A methionine projects from a helix of the target, a carrier domain-containing protein from Polynucleobacter, and meets both the framework and the loops of a nanobody binder. Every structure and binding effect described here is a prediction from modelled interfaces, not a measurement.

Target sequence: MLTFDNIISLIQDSLDGLYSASMIESKIQISDNTPLFGGQSNIDSMCFVALITDVEDGLCRSTGKDVFVVLSDIEELYPDSPVLTAGMLANYLVSLGND

Starting nanobody: QVQLVESGGGLVQAGGSLRLSCAVSGRISSKSVLGWFRQAPGKEREFVATIVWSDGSTLYADSVKGRFTISRDTAKNMVFLQMNSLKIEDTALYYCAVLDRYYDSSSGRSYFKLYWGQGTQVTVSS

Structure prediction before any mutation:
Amino acid sequence: MLTFDNIISLIQDSLDGLYSASMIESKIQISDNTPLFGGQSNIDSMCFVALITDVEDGLCRSTGKDVFVVLSDIEELYPDSPVLTAGMLANYLVSLGND
Amino acid sequence: QVQLVESGGGLVQAGGSLRLSCAVSGRISSKSVLGWFRQAPGKEREFVATIVWSDGSTLYADSVKGRFTISRDTAKNMVFLQMNSLKIEDTALYYCAVLDRYYDSSSGRSYFKLYWGQGTQVTVSS
Repeated sequence: MLTFDNIISLIQDSLDGLYSASMIESKIQISDNTPLFGGQSNIDSMCFVALITDVEDGLCRSTGKDVFVVLSDIEELYPDSPVLTAGMLANYLVSLGND
Repeated sequence: QVQLVESGGGLVQAGGSLRLSCAVSGRISSKSVLGWFRQAPGKEREFVATIVWSDGSTLYADSVKGRFTISRDTAKNMVFLQMNSLKIEDTALYYCAVLDRYYDSSSGRSYFKLYWGQGTQVTVSS
């Protein structure tokens, strides 16, 4: 069973890896409200896409299922939000991973 | 050990089209992310478009959405940027980039490596 906390850990691991590779300037300790994509985010769009692909791979290892993030689906779930946060992404991925 | 060579830049009139190519030498993983960035004189390098190597998923900067298309040819190890409806403000040095990733099962960690090309100049005239 895929949990919200499992996904938060995957997101954290991906950000730690990007920091270690000097792709982001500061180590990010995430919370549910940490912006990942949009105007307030501290990571660029290429790093965001890299994070997404790394988390997808981690979910595949954990569940045995191919999981694919579709940004337009997330935008439909959160149409009034100018940013995508770690909590929003994790909520979305829980529903995908448990299908 | 990954090298990137851009080509296809040049001078083009506003409203015209240009196709950039990026030849990738060396091995990259299927989960690598490739992209195009640009830098105009006196400005910071800015993101243009990105593509996931394995499945072709794309993301564009708002300023180029609907005008530019990123694509890749996995058999030829190439990435492309089709630029249509070019504007004077598209004038810049365009860089290809690869963000490679591999997973180490013994450590349980992913590692990332970023590679840049030397750039190809695009100049849009009125």

Residues are numbered sequentially along each chain, not by an antibody scheme. The methionine is the target's M46, which has V49, A50 and T53 further along its helix, followed by the acidic D54, E56 and D57 and the basic R61. Each variant makes one edit to the binder and is compared with the current lead, initially the starting nanobody.

## K31R in CDR1

The binder's K31 only grazes the target's T53 and D57. Does K31R make it bind better? No, predicted binding stays about the same, and the edit is not kept. Arginine forms salt bridges with the target's E56 and D57 and rests against D57. The cost of shedding water from these charges may offset their attraction.

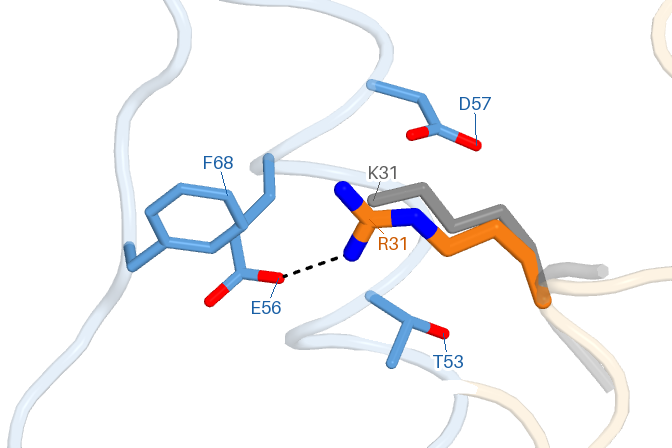
K31R near the target's T53, E56 and D57, with the old side chain gray, the new one orange and target residues blue. The close-ups each come from a single predicted structure, whose polar contacts are dashed; the text goes by what most predictions agree on, which may be fewer bonds.

## V33D in CDR1

The binder's V33 sits against the target's M46, V49 and A50. How does V33D look for binding? Poor; modelled binding deteriorates. Aspartate keeps V49 and hydrogen-bonds to the target's T53, but gives up M46 and A50, while the binder's V52 loses T53. One hydrogen bond probably cannot pay for placing a charge against a nonpolar surface.

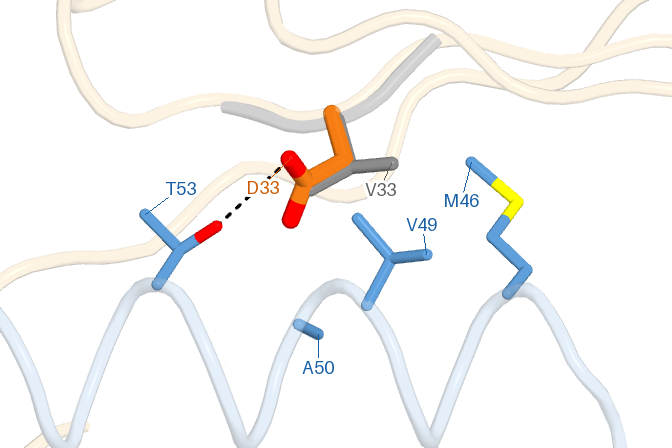
V33D with the target's M46, V49, A50 and T53.

## T50I in CDR2

The binder's T50 touches the target's V49. Does T50I tend to improve or spoil binding? It is predicted to improve it, and this variant becomes the current lead.

Isoleucine reaches the target's S45 and M46 as well as V49. Trading a hydroxyl for a larger hydrocarbon branch likely fills this mostly nonpolar patch better. Elsewhere, the binder's K31 gains a salt bridge to E56, its S57 meets L71, and its L99 meets M46.

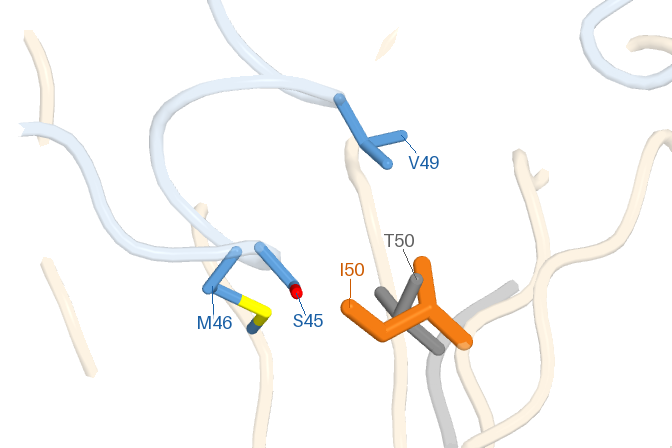
T50I with the target's S45, M46 and V49.

## Y103G in CDR3

The binder's Y103 lies against the target's R61. Is binding diminished in the Y103G variant? Yes, the prediction is far worse. No reliable bound arrangement emerges, so new contacts cannot be described. An aromatic ring can lie favorably along an arginine, and glycine removes that surface while possibly loosening the loop.

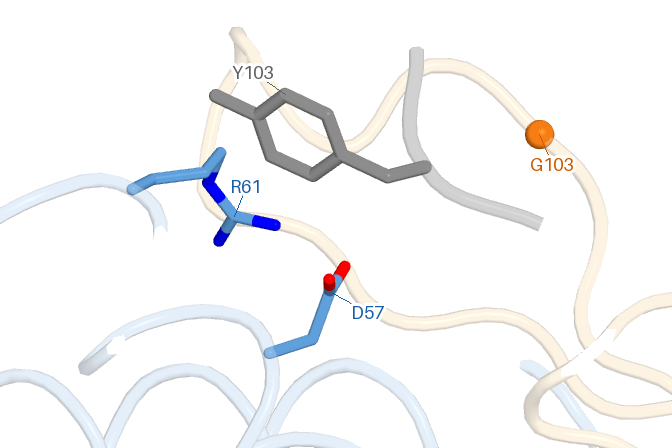
Y103G, laid onto the earlier design's pose, with the target's D57 and R61.

## K31R alongside I50

In the current lead, the binder's K31 forms a salt bridge with the target's E56. If only gains are worth keeping, does K31R qualify here? It doesn't; computed binding is essentially flat.

Arginine lies against the target's E56 and D57, pairs with both, and adds a backbone hydrogen bond to T53. The binder's K65 also pairs with the target's E75. Again, extra polar contacts at position 31 seem to buy little.

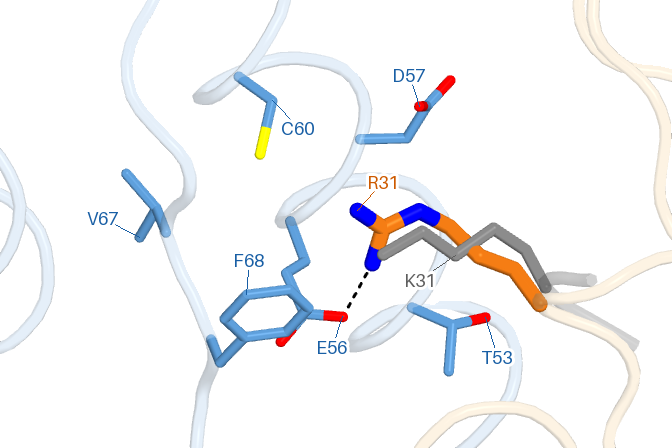
K31R with the target's T53, E56 and D57.

## S57T in CDR2

The binder's S57 rests on the target's L71. Would swapping the current lead for S57T be an improvement? No, it is a predicted setback. Threonine holds no consistent contact with the target. Its extra methyl group may prevent the close approach that serine allows.

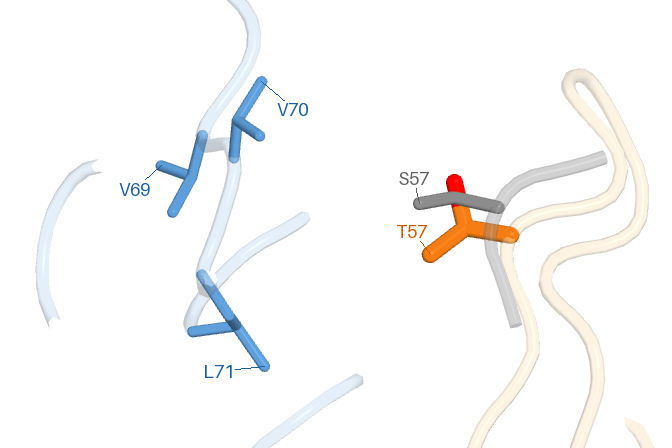
S57T beside the target's V69, V70 and L71.

## Y103E in CDR3

The current lead still has Y103 against the target's R61. Does Y103E make it bind better? No, it is expected to bind far worse. The model finds no dependable placement for the binder. Glutamate could in principle pair with R61, but it lacks the ring and may be repelled by the target's nearby D57.

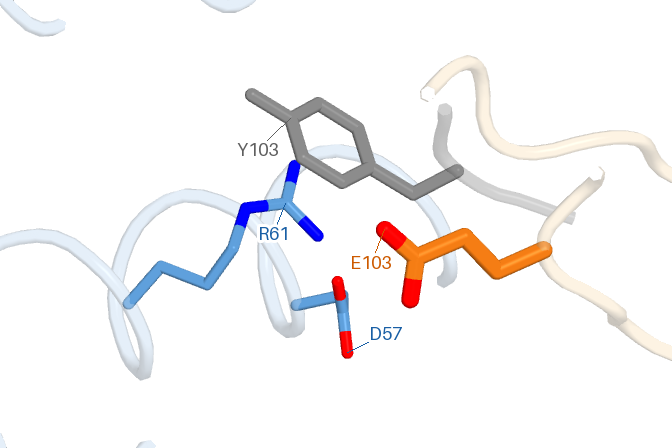
Y103E with the target's D57 and R61.

## D55I in CDR2

The binder's D55 has no lasting contact with the target. How does D55I look for binding? Unfavorable; predicted binding declines. Isoleucine reaches the target's F68, but the binder's K31 loses its salt bridge to E56 and its S57 leaves L71. The new contact may come at the price of shifting the neighboring loops.

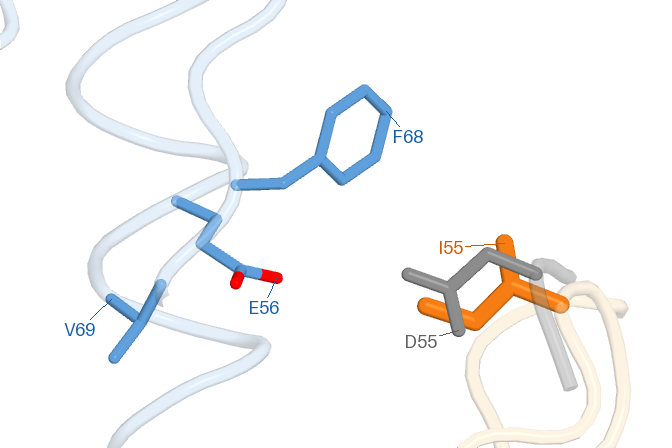
D55I with the target's E56, F68 and V69.

## S110Y in CDR3

The binder's S110 hydrogen-bonds to the target's D54. Does S110Y tend to help or harm binding? In the model it harms it greatly, and no convincing complex forms. Tyrosine also carries a hydroxyl, but at the far end of a bulky ring, so it probably cannot reproduce serine's short reach to D54.

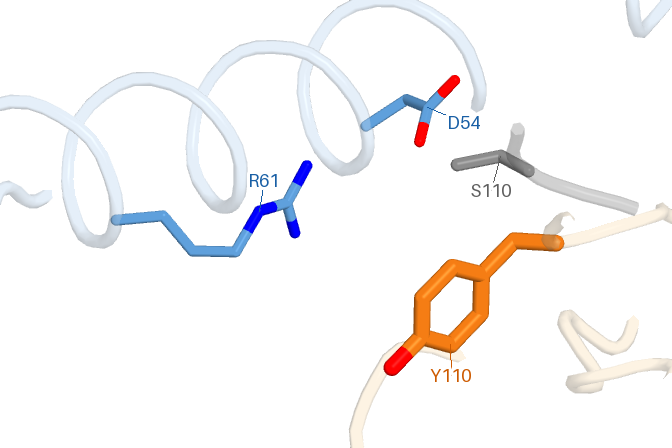
S110Y with the target's D54 and R61.

## L59F in CDR2

The binder's L59 nestles against the target's F37. Is binding diminished in the L59F variant? Yes, it is predicted to weaken. Phenylalanine touches the target's V49 and L71 instead, and the binder's S57 loses L71. The ring may crowd out its neighbor, suggesting that shape matters here as well as hydrophobicity.

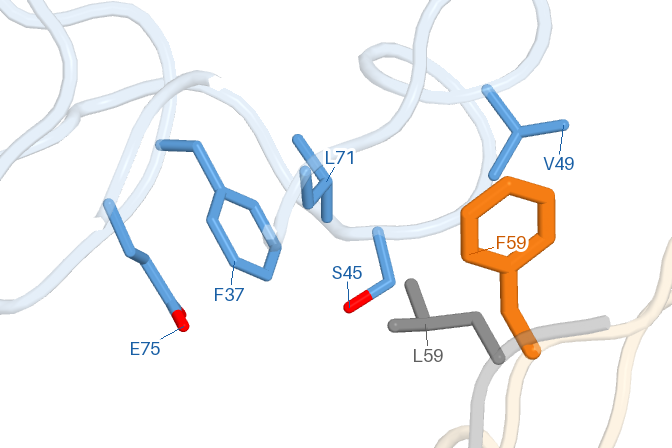
L59F with the target's F37, V49 and L71.

## R101M in CDR3

The binder's R101 lies against the target's D54 and D57 and forms salt bridges with both, though it is also near the like-charged R61. Does R101M earn a place by improving binding? It doesn't; computed binding goes down.

Methionine touches the target's T53 and D54 but cannot form salt bridges. The binder's K31 now leans on T53 and D57, while its V52 loses T53. Pairing with the aspartates apparently outweighs any repulsion from R61.

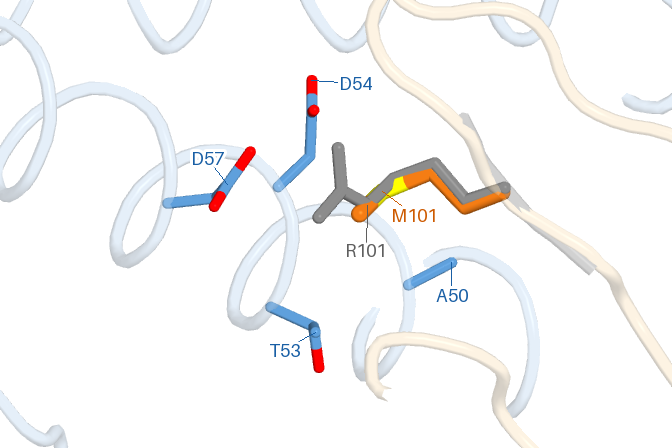
R101M with the target's T53, D54 and D57.

## Y103D in CDR3

Y103D replaces the binder's ring against the target's R61 with a short acidic side chain. Would it improve on the current lead? No, it is a large predicted setback. As with glutamate, the binder has no trustworthy docked position. A charge opposite to that of R61 seems no substitute for tyrosine.

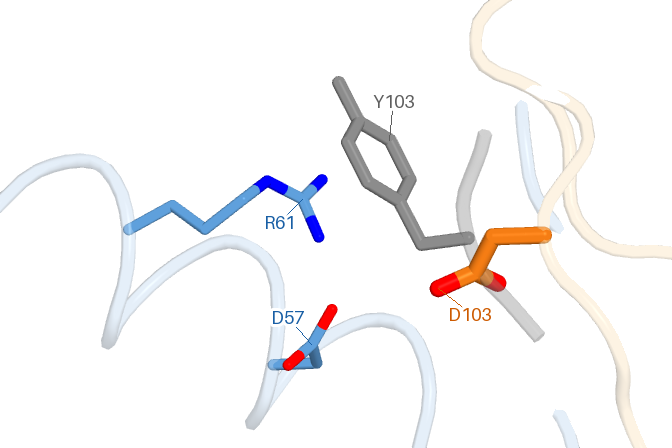
Y103D with the target's D57 and R61.

## D55V in CDR2

D55V puts a small branched side chain in place of the binder's D55, which makes no regular target contact. Does it bind better? No, modelled binding is worse.

Valine just brushes the target's F68, and the binder's R109 gains a hydrogen bond to the target's S20. As with isoleucine, the binder's K31 and S57 lose E56 and L71, respectively. Aspartate may support a loop shape that these branched residues disturb.

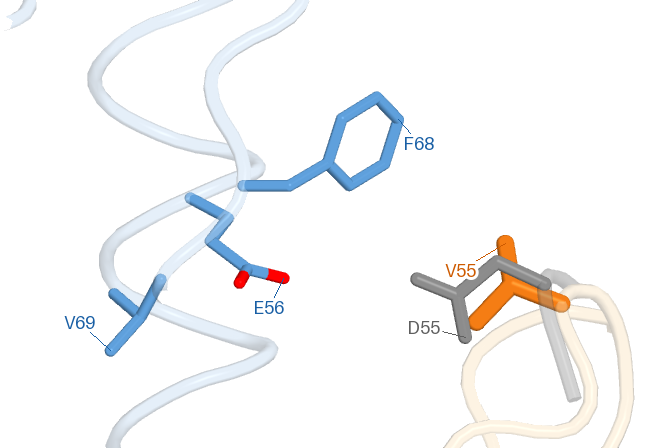
D55V with the target's E56, F68 and V69.

## V98L in CDR3

The binder's V98 does not engage the target. How does V98L look for binding? Unremarkable, with predicted binding about unchanged, so valine stays. Leucine makes no stable contact either, which may explain the indifference. The binder's K31 loses its salt bridge to E56 and its R101 stops resting against D57, at no evident cost.

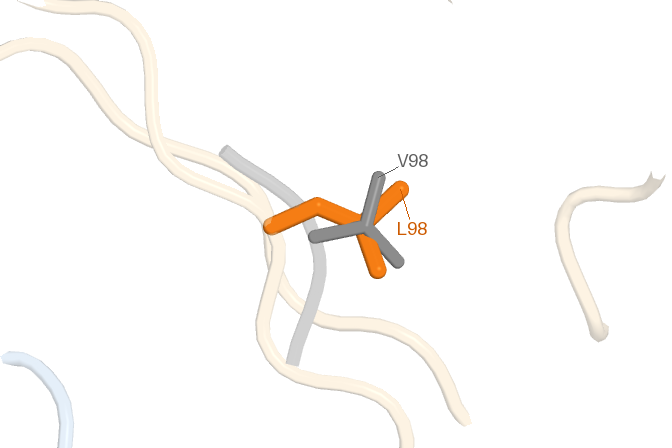
V98L, with no target residue close enough to be drawn.

## Y103I in CDR3

Y103I exchanges the binder's aromatic contact with the target's R61 for a branched hydrocarbon. Does that tend to improve or spoil binding? It is predicted to spoil it severely. Isoleucine touches the target's D57 instead of R61. Nonpolar bulk alone seems insufficient, pointing to tyrosine's flat ring, reach or hydroxyl as what matters.

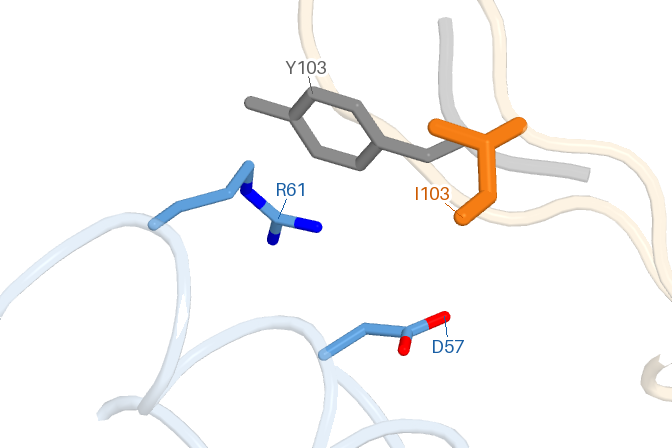
Y103I with the target's D57 and R61.

## L99M in CDR3

The binder's L99 contacts the target's M23, M46 and A50. Is binding diminished in the L99M variant? No; it is enhanced in the model, and this variant, carrying I50 and M99, becomes the current lead.

Methionine keeps those partners and adds the target's C47. Its longer, unbranched side chain likely follows this nonpolar surface more closely. The binder's K65 also gains a salt bridge to the target's E75, though that appeared with K31R too, without an overall gain.

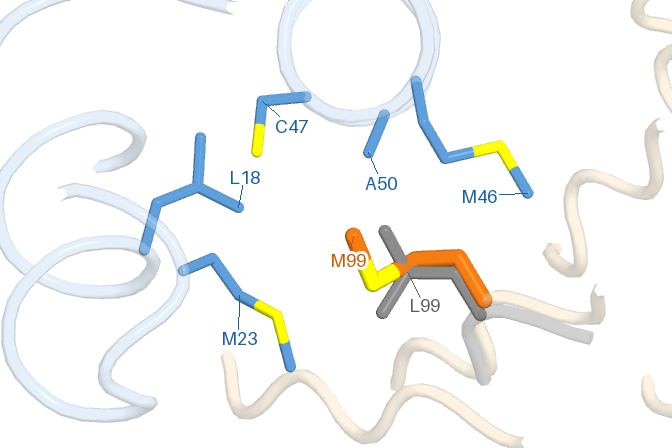
L99M with the target's M23, M46, C47 and A50.

## Y103G alongside I50 and M99

The binder's Y103 still meets the target's R61. Does Y103G qualify as a gain in this setting? It doesn't; predicted binding falls sharply. Glycine makes no sustained contact, and the binder's R101 stops lying against the target's D57 while gaining a hydrogen bond to T53. Tyrosine may therefore also help position R101.

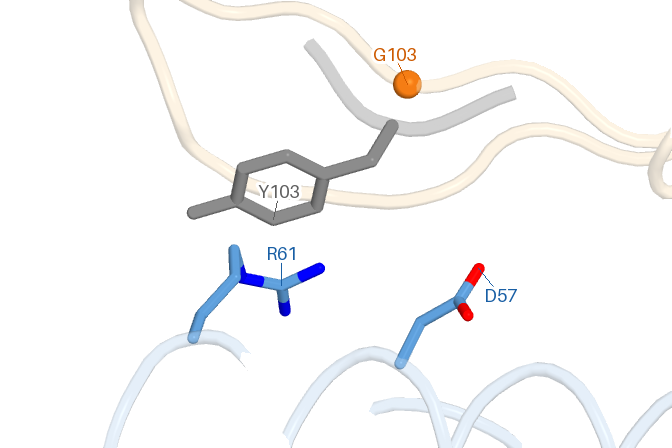
Y103G with the target's D57 and R61.

## S110Y alongside I50 and M99

The binder's S110 retains its hydrogen bond to the target's D54. Would swapping the current lead for S110Y be a step forward? No, it is a major setback in the prediction. Again the model cannot place the binder with confidence, consistent with too little room for a ring here.

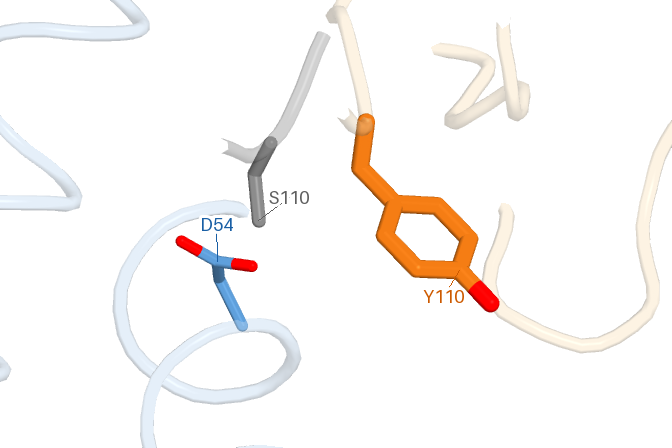
S110Y with the target's D54.

## The resulting design

The best design overall carries T50I and L99M. It is predicted to bind far better than the starting nanobody, and its interface is modelled with confidence.

Final nanobody: QVQLVESGGGLVQAGGSLRLSCAVSGRISSKSVLGWFRQAPGKEREFVAIIVWSDGSTLYADSVKGRFTISRDTAKNMVFLQMNSLKIEDTALYYCAVMDRYYDSSSGRSYFKLYWGQGTQVTVSS

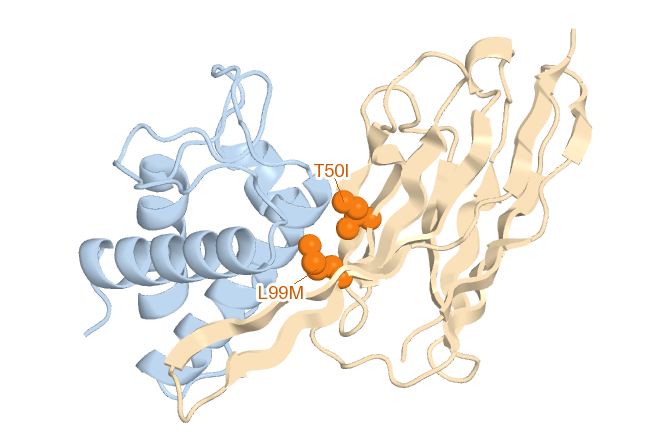
The whole final complex, with the target pale blue, the binder pale orange and the side chains changed by T50I and L99M as orange spheres.

## What this target wants

The predictions favor close nonpolar coverage around the target's M46. The binder's V33, F37, I50, M99 and L114 all meet it, with isoleucine spanning S45 to V49 and methionine reaching M23, C47 and A50. The binder's F47, V52 and F112 extend the interface, though they were not varied.

At the charged end of the site, the models favor the binder's R101 against the target's D54 and D57, a small hydrogen-bonding S110 at D54, and Y103 against R61. Replacing Y103 or enlarging S110 to tyrosine brings the heaviest predicted losses. In CDR2, they favor a small S57 beside the target's L71, leucine at 59 against the target's F37, and keeping D55 despite its closeness to the like-charged E56.

The predictions argue against an acid at binder position 33, branched nonpolar residues at 55, added bulk at 57 or 59, and losing the charge at 101. Extra salt bridges from position 31 bring no clear benefit. Both predicted gains come from better-fitting nonpolar side chains at positions that already touch the target.